A binder for this site has to grip an exposed loop in which small, polar serines and backbone groups sit beside the nonpolar rings of proline and phenylalanine. A neighbouring strand adds a valine and a helix adds a glutamate, so hydrogen bonding and nonpolar contact must share a small area. The target is a Kazal-like domain-containing protein from Nematostella vectensis, possibly a single domain of it, and the binder is a nanobody (VHH).

Target sequence: MPITDSSSNSPCATKVCTSPPHSVCKPVGGVPKCVCPSSCPSFRAVKCGSDGVLYDNQCKMEQAACVKNMTITETPRKSCTG

Starting nanobody: QVQLQESGGGLVQAGGSLRLSCAASGRSISTDNLGWYRQAPGKERELVATITREGIAYYADSVRGRFTIARDNAKNTVYLQMNSLNPEDTAVYYCNAERGGRDYYTSEHYWGQGTQVTVSS

Modelled complex:
Amino acid sequence: MPITDSSSNSPCATKVCTSPPHSVCKPVGGVPKCVCPSSCPSFRAVKCGSDGVLYDNQCKMEQAACVKNMTITETPRKSCTG
Amino acid sequence: QVQLQESGGGLVQAGGSLRLSCAASGRSISTDNLGWYRQAPGKERELVATITREGIAYYADSVRGRFTIARDNAKNTVYLQMNSLNPEDTAVYYCNAERGGRDYYTSEHYWGQGTQVTVSS
Repeated sequence: MPITDSSSNSPCATKVCTSPPHSVCKPVGGVPKCVCPSSCPSFRAVKCGSDGVLYDNQCKMEQAACVKNMTITETPRKSCTG
Repeated sequence: QVQLQESGGGLVQAGGSLRLSCAASGRSISTDNLGWYRQAPGKERELVATITREGIAYYADSVRGRFTIARDNAKNTVYLQMNSLNPEDTAVYYCNAERGGRDYYTSEHYWGQGTQVTVSS
């Protein structure tokens, strides 16, 4: 029986990732797993995170939130200059 | 070692829509971060939209809600759907593929030749 690969046949077709934050579903060994973004585009659009860190862009901030398994939200730039 | 070819540009009246395509050849772009940038005469090239290798999209404020970036890894292609166009969107639109690296200077960057989008009032 031929197997036609489509989005409905992916191990991730029905998986919704809610933890860690900003994780995405990726098949790992045929199993749906929630993984953090592996790389971010390098464009510069600086964001100040609620953790007090300046990030090069929103993707970098979300990647950090995912890796640290914590909520990081954008805050005023002055929160990061201390 | 990838070649990028944009298409779908042209002249459109304000309020109209266009769909840009960027076909890649030479290798798969499935592991690249992809993007669209634009440059109007006398201005710096600016980000329009990016989409990560995982499929997460980010947009410039000026286009959020009007433009949609999408990738089709099976067709080795990235798209930009542009709706509600206005004259300020007039520019040459460039496709970009970014591979590897921790920052801009350690990443491989590949650019298309660009496609003109002109929005008339």

All structures and binding effects here are model predictions, and experiments could show something different. Residues are numbered sequentially along each chain, without an antibody numbering scheme.

At the start, binder Asn33, Thr50, Thr52 and Glu98 surround target Pro41, while framework Leu47 meets target Phe43. The binder's CDR2 also extends to the target's strand and helix. This design is the first running best.

## Step 1: I56R

Binder Ile56, in CDR2, rests against target Val24. Replacing it with arginine is predicted to be neutral. Arg56 exchanges that contact for a salt bridge with target Glu62, apparently an even trade, and Ile56 stays.

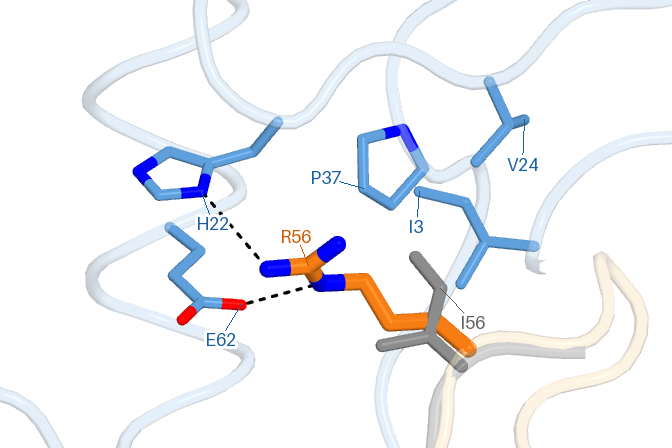
I56R near target Val24, Pro37 and Glu62, with the old side chain in gray, the new one in orange and target residues in blue. Throughout, dashed lines are the polar contacts of just the one model drawn; a bond that most other predictions lack is treated as absent in the text.

## Step 2: E98N

Binder Glu98, in CDR3, lies against target Pro41 and Ser42 and hydrogen bonds to the serine's backbone and side chain. Asparagine comes out far behind in the prediction. No reliable binding pose emerges, perhaps because a shorter, uncharged side chain cannot reproduce those bonds. Glu98 is retained.

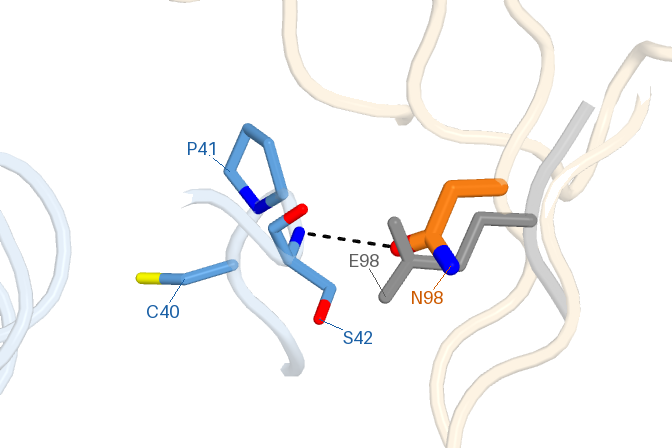
E98N beside target Cys40, Pro41 and Ser42.

## Step 3: T50A+T52R+D103G

In the binder's CDR2, Thr50 contacts target Pro41 and Phe43, and Thr52 contacts Pro41. Asp103 of CDR3 only grazes target Ser42. The combination comes out level in the prediction and is not carried forward.

Ala50 keeps its partners, Arg52 adds target Pro37 and Cys59, and Gly103 makes no lasting contact. Elsewhere, contacts are both gained and lost: binder Tyr58 reaches target Phe43, for example, while binder Glu54 leaves target Pro37. These changes may cancel out.

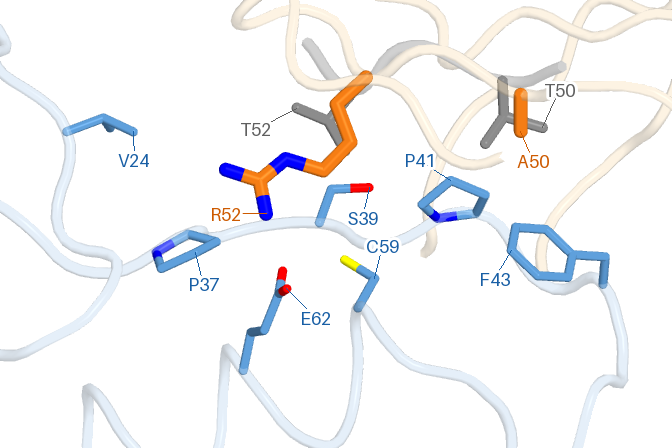
T50A and T52R among target Pro37, Pro41, Phe43 and Cys59.

## Step 4: Y58E

Binder Tyr58, in CDR2, lies along Gln58, Cys59 and Glu62 of the target helix and hydrogen bonds to Glu62. Glutamate is predicted to be strongly deleterious and is rejected. The pose becomes uncertain, plausibly because the ring is gone and a negative charge would now face target Glu62.

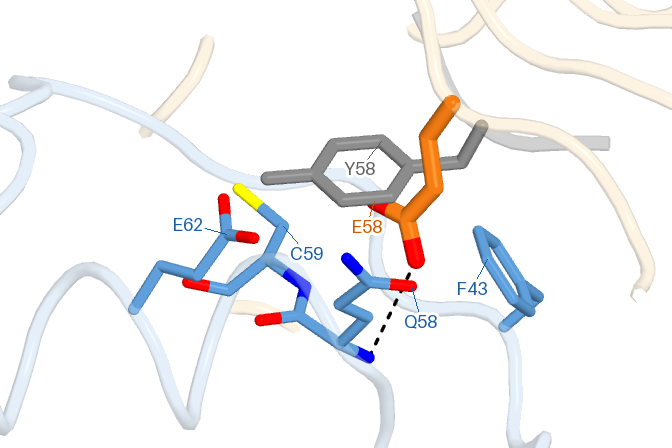
Y58E with target Phe43, Gln58, Cys59 and Glu62.

## Step 5: Y104S

Binder Tyr104, in CDR3, touches target Ser42. With serine here, the design comes out even with the running best in the prediction. Ser104 has no stable contact, but binder His109 gains a hydrogen bond to target Ser42, which may compensate. The starting design stands.

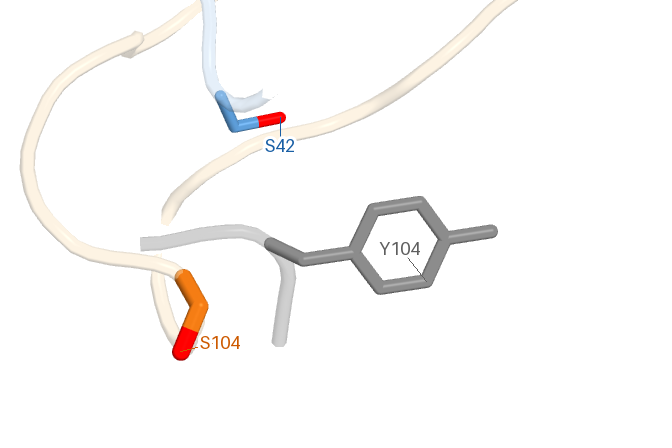
Y104S next to target Ser42.

## Step 6: T50E+Y58L+Y104S

This step changes binder Thr50, on target Pro41 and Phe43, binder Tyr58, on the target helix, and binder Tyr104, on target Ser42. The variant falls far behind in the prediction and is dropped.

It cannot be placed on the target with confidence. Since Y104S alone is neutral, the likelier causes are a charge against nonpolar rings at position 50 or the loss of tyrosine at 58, which this step cannot separate.

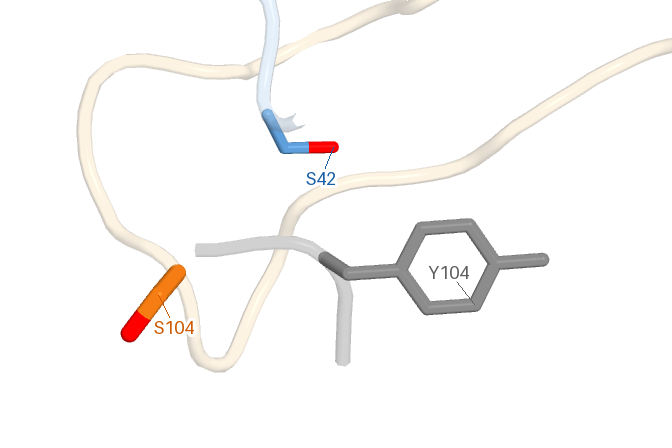
Y104S near target Ser42, with the variant laid onto the earlier design's pose.

## Step 7: Y104G

Glycine removes the side chain with which binder Tyr104 meets target Ser42. The predicted effect is neutral, and the substitution is not kept. Again the contact disappears and binder His109 bonds to Ser42, suggesting that this tyrosine is dispensable.

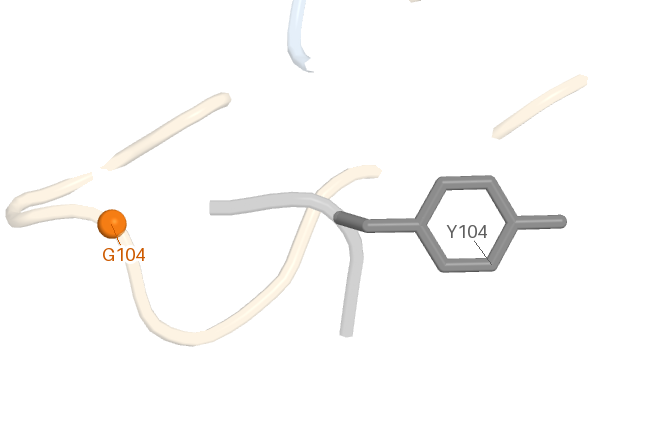
Y104G, with the old binder laid onto the new pose and no target residue close enough to draw.

## Step 8: E54D+Y58H+E98Y

Binder Glu54, in CDR2, contacts target Val24 and Pro37 and hydrogen bonds to target Ser38. Binder Tyr58 holds the target helix, and binder Glu98 holds target Pro41 and Ser42. Together, the substitutions are predicted to be strongly deleterious, and none is kept.

There is no dependable pose to inspect. Positions 58 and 98 have each been sensitive on their own, so either could account for the loss, and a contribution from Asp54 cannot be excluded.

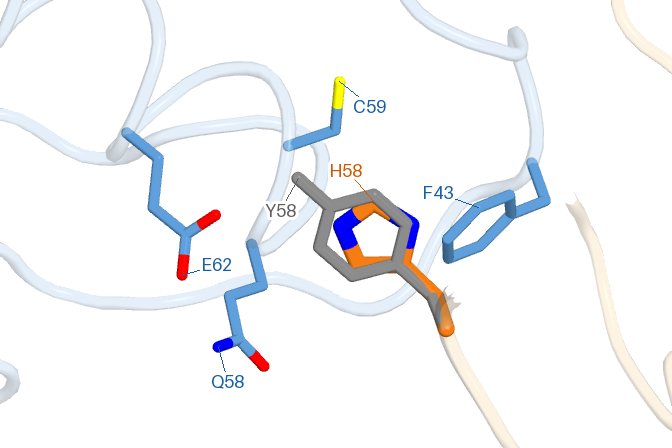
Y58H near target Phe43, Gln58, Cys59 and Glu62, with the variant overlaid on the earlier pose.

## Step 9: E54W

Tryptophan replaces binder Glu54, which lies on target Val24 and Pro37 and bonds to the backbone and side chain of target Ser38. It comes out ahead in the prediction, and E54W enters the running best.

Trp54 keeps the Val24 and Pro37 contacts without the hydrogen bonds. Binder Asn33 also loses its bond to the backbone of target Cys40, and binder Ile56 eases off Val24. A broad indole probably suits this nonpolar patch well enough to outweigh those losses.

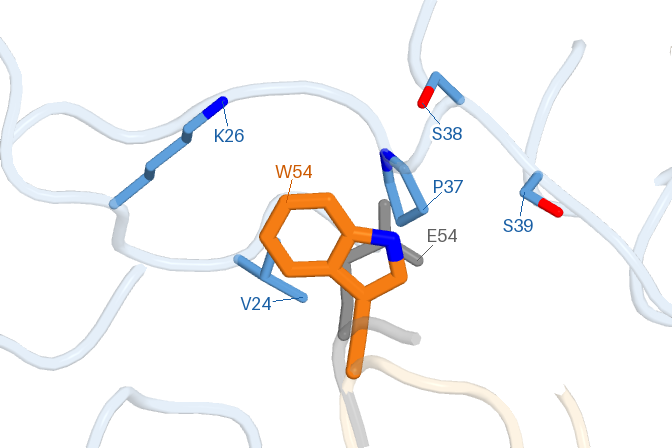
E54W with target Val24, Pro37, Ser38 and Ser39.

## Step 10: Y58R

Arginine takes the place of binder Tyr58, the hydrogen-bond partner of target Glu62. The design comes out far behind in the prediction, so Tyr58 remains. Although arginine could in principle pair with the glutamate, no reliable pose results. Opposite charge seems a poor substitute for the fit of the tyrosine.

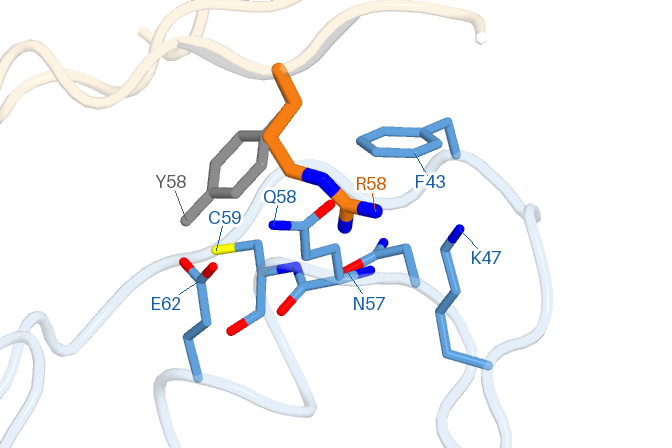
Y58R overlaid on the earlier pose, near target Phe43, Gln58, Cys59 and Glu62.

## Step 11: G100K

Binder Gly100, in CDR3, has no persistent contact with the target. Lysine is predicted to be neutral and is not adopted at this step.

Lys100 reaches target Ser39 and bonds to the backbone of target Cys40, and binder Asn33 and His109 gain hydrogen bonds to the same loop. Losses may offset this: binder Tyr58 fits less closely against target Glu62, and a backbone hydrogen bond from binder Arg102 to target Lys60 disappears.

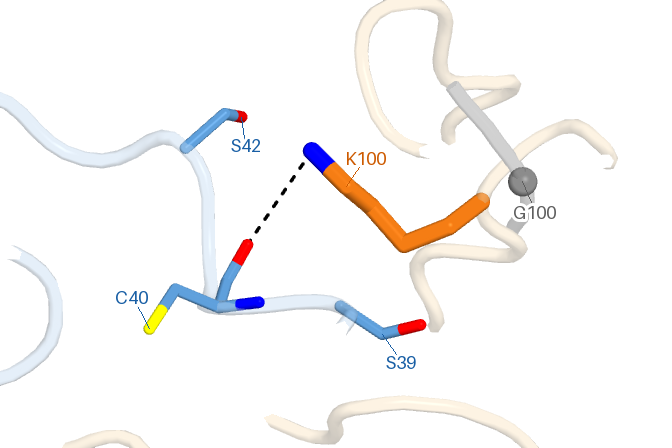
G100K beside target Ser39, Cys40 and Ser42.

## Step 12: Y104L

Binder Tyr104, which touches target Ser42 in the starting design, becomes leucine. The prediction puts the variant level with the running best, which is unchanged. Leu104 finds no steady partner, binder His109 bonds to Ser42, and binder Arg102 loses its bond to target Lys60. Side-chain size appears to matter little here.

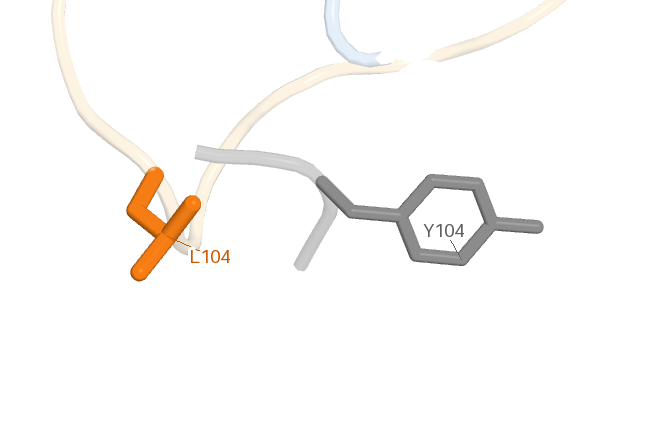
Y104L, with the old binder overlaid on the new pose and no target residue within drawing range.

## Step 13: N33F

Binder Asn33, in CDR1, hydrogen bonds to target Ser39 and touches target Pro41. Phenylalanine is predicted to be beneficial, and N33F joins E54W in the running best.

The ring spreads across target Ser39, Cys40 and Pro41. Aromatic faces often pair well with proline, and this coverage probably repays the lost hydrogen bond. Binder His109 and Arg102 change as they do in the neutral step 12, so they are unlikely to explain the gain.

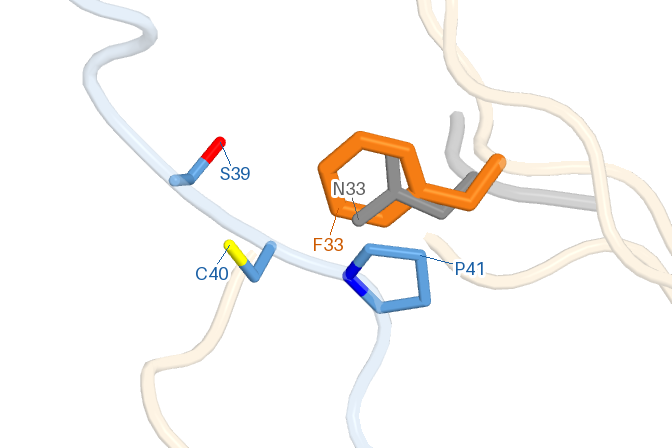
N33F against target Ser39, Cys40 and Pro41.

## Step 14: R53K

Binder Arg53, in CDR2, only brushes target Ser38. Lysine comes out neither ahead nor behind in the prediction, and Arg53 stays. Lys53 is just as lightly engaged, now with target Ser39, while binder Trp54 gains contact with Ser39 and binder Arg102 regains its bond to target Lys60. Keeping the same charge at the interface's edge presumably changes little.

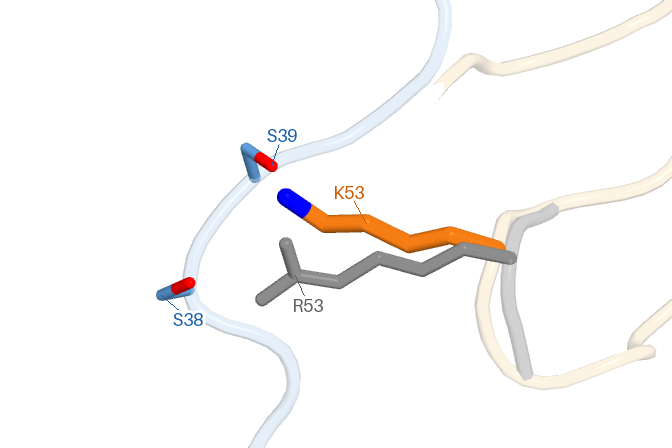
R53K near target Ser38 and Ser39.

## Step 15: Y58L

Binder Tyr58 now contacts target Phe43 as well as the helix, and still bonds to target Glu62. Leucine on its own is predicted to be strongly deleterious and is discarded. With no trustworthy pose, the inference is that nonpolar bulk cannot replace a flat ring bearing a hydroxyl. This substitution could be enough to explain step 6.

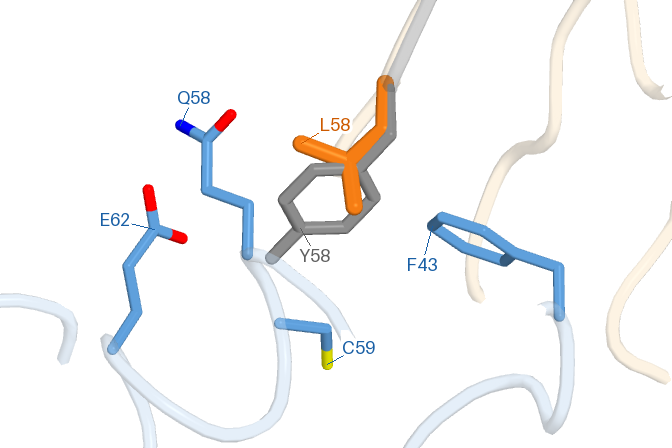
Y58L laid onto the earlier pose, with target Phe43, Gln58, Cys59 and Glu62.

## Step 16: T50V+G55Y+G100K

Binder Thr50 sits on target Pro41 and Phe43, whereas Gly55 in CDR2 and Gly100 in CDR3 have no regular target partners. The combination comes out ahead in the prediction, and all three substitutions pass into the running best.

The pose shifts. Val50 keeps the threonine's contacts, with a methyl in place of a hydroxyl, which may suit those rings better. Lys100 meets target Ser39 and bonds to the backbone of target Cys40, binder Tyr104 gains contact with Ser39, and Tyr55 makes no lasting contact. No single substitution can take the credit, and G100K alone is neutral in the earlier background of step 11.

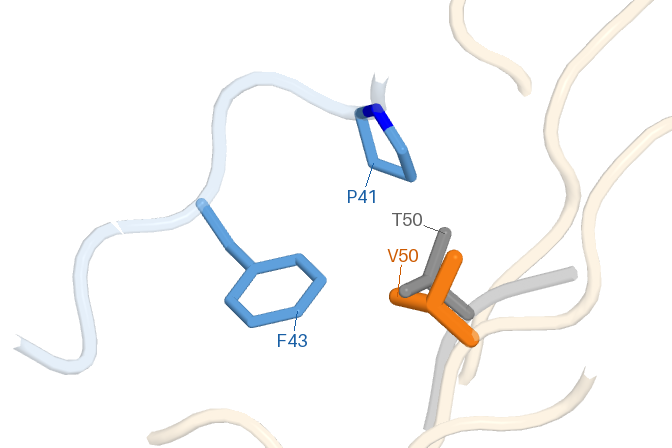
T50V against target Pro41 and Phe43.

## Step 17: Y55L+I56V+Y58K

Binder Tyr55 has no steady partner, binder Ile56 skims target Val24, and binder Tyr58 spans target Phe43 and the helix. This set lands far behind in the prediction and is not kept. The pose is unreliable and the effects cannot be separated, but the other results at position 58 make Y58K the likeliest cause.

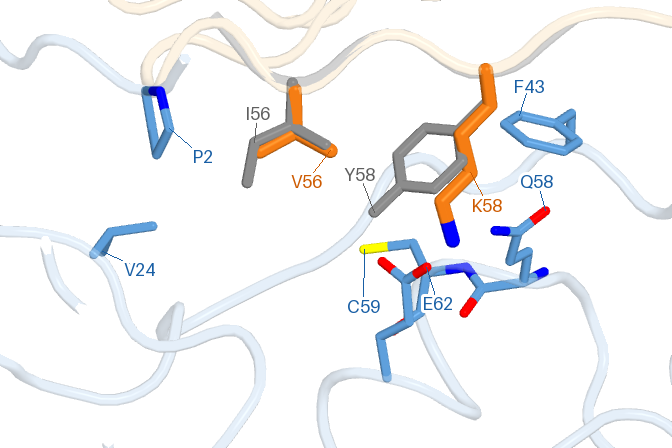
Y58K and I56V overlaid on the earlier pose, near target Val24, Phe43, Gln58 and Glu62.

## Step 18: R53Q

In the running best, binder Arg53 makes no sustained contact with the target. Glutamine is predicted to be neutral. It makes none either, which suggests that the positive charge contributes little. The running best keeps Arg53.

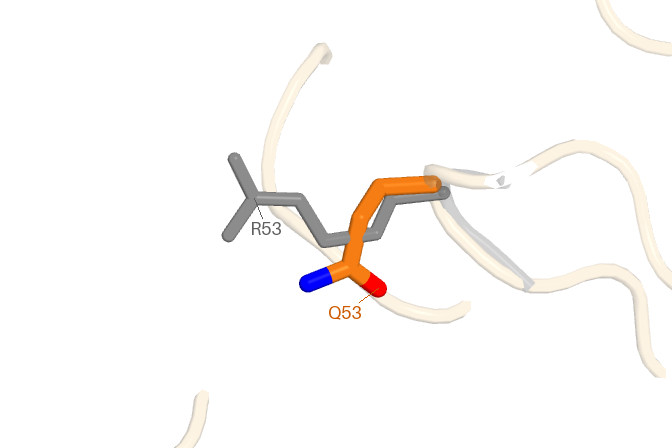
R53Q, with no target residue near enough to be shown.

## Step 19: V50T+R53K+W54E

Binder Val50 covers target Pro41 and Phe43, binder Arg53 has no stable partner, and binder Trp54 covers target Val24, Pro37 and Ser39. Restoring the starting residues at 50 and 54, with lysine at 53, is predicted to be deleterious, so the running best holds.

Thr50 retains only Phe43, Lys53 stays unengaged, Glu54 just grazes Val24, and binder Thr52 loses Pro41. Because R53K alone is neutral in step 14, the reversions probably cause the decline by reducing nonpolar contact.

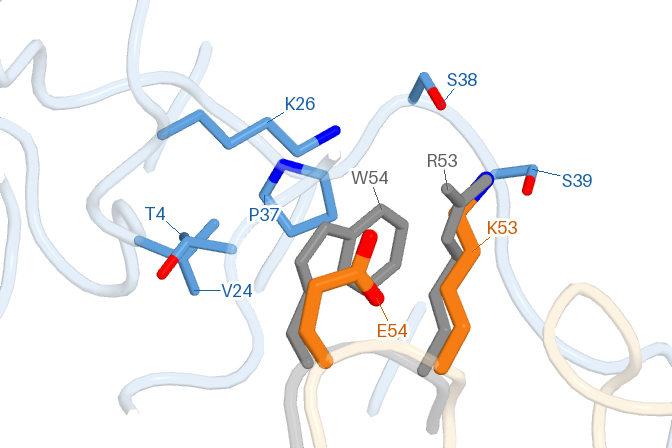
W54E and R53K with target Val24, Lys26, Pro37 and Ser39.

## The resulting design

The overall best is the design from step 16, carrying N33F+T50V+E54W+G55Y+G100K. It comes out far ahead of the start in the prediction, and its interface is modelled with confidence.

Final nanobody: QVQLQESGGGLVQAGGSLRLSCAASGRSISTDFLGWYRQAPGKERELVAVITRWYIAYYADSVRGRFTIARDNAKNTVYLQMNSLNPEDTAVYYCNAERKGRDYYTSEHYWGQGTQVTVSS

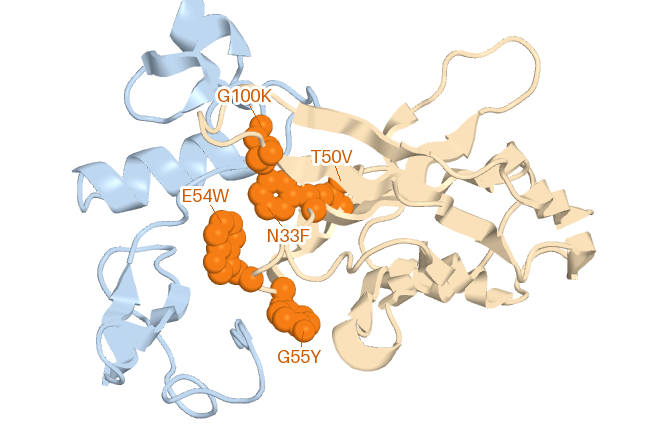
The whole final complex, with the target in pale blue, the binder in pale orange and side chains that differ from the start as orange spheres.

## What this target wants from a binder

The predictions favor keeping binder Tyr58 and Glu98 as anchors. Tyr58 lays its ring across target Phe43 and the helix and hydrogen bonds to target Glu62. Glu98 appears to supply the reach and charge needed to bond to target Ser42.

Around these anchors, they favor nonpolar coverage, even at the cost of hydrogen bonds to the target's serines. That means phenylalanine at binder position 33, over target Ser39 to Pro41, and tryptophan at 54, over target Val24 and Pro37. Binder Leu47, Val50 and Thr52 complete the surface around target Pro41 and Phe43, and binder Lys100 reaches the loop's backbone, though Val50 and Lys100 show a predicted benefit only in a combination that includes Tyr55.

Binder positions 53 and 104 tolerate every single substitution tried, and an added salt bridge from 56 brings no predicted gain. The changes to avoid are exchanging Glu98 for a shorter, neutral residue, returning an acid to position 54, and replacing Tyr58 with a charged or aliphatic side chain, even one whose charge complements the target.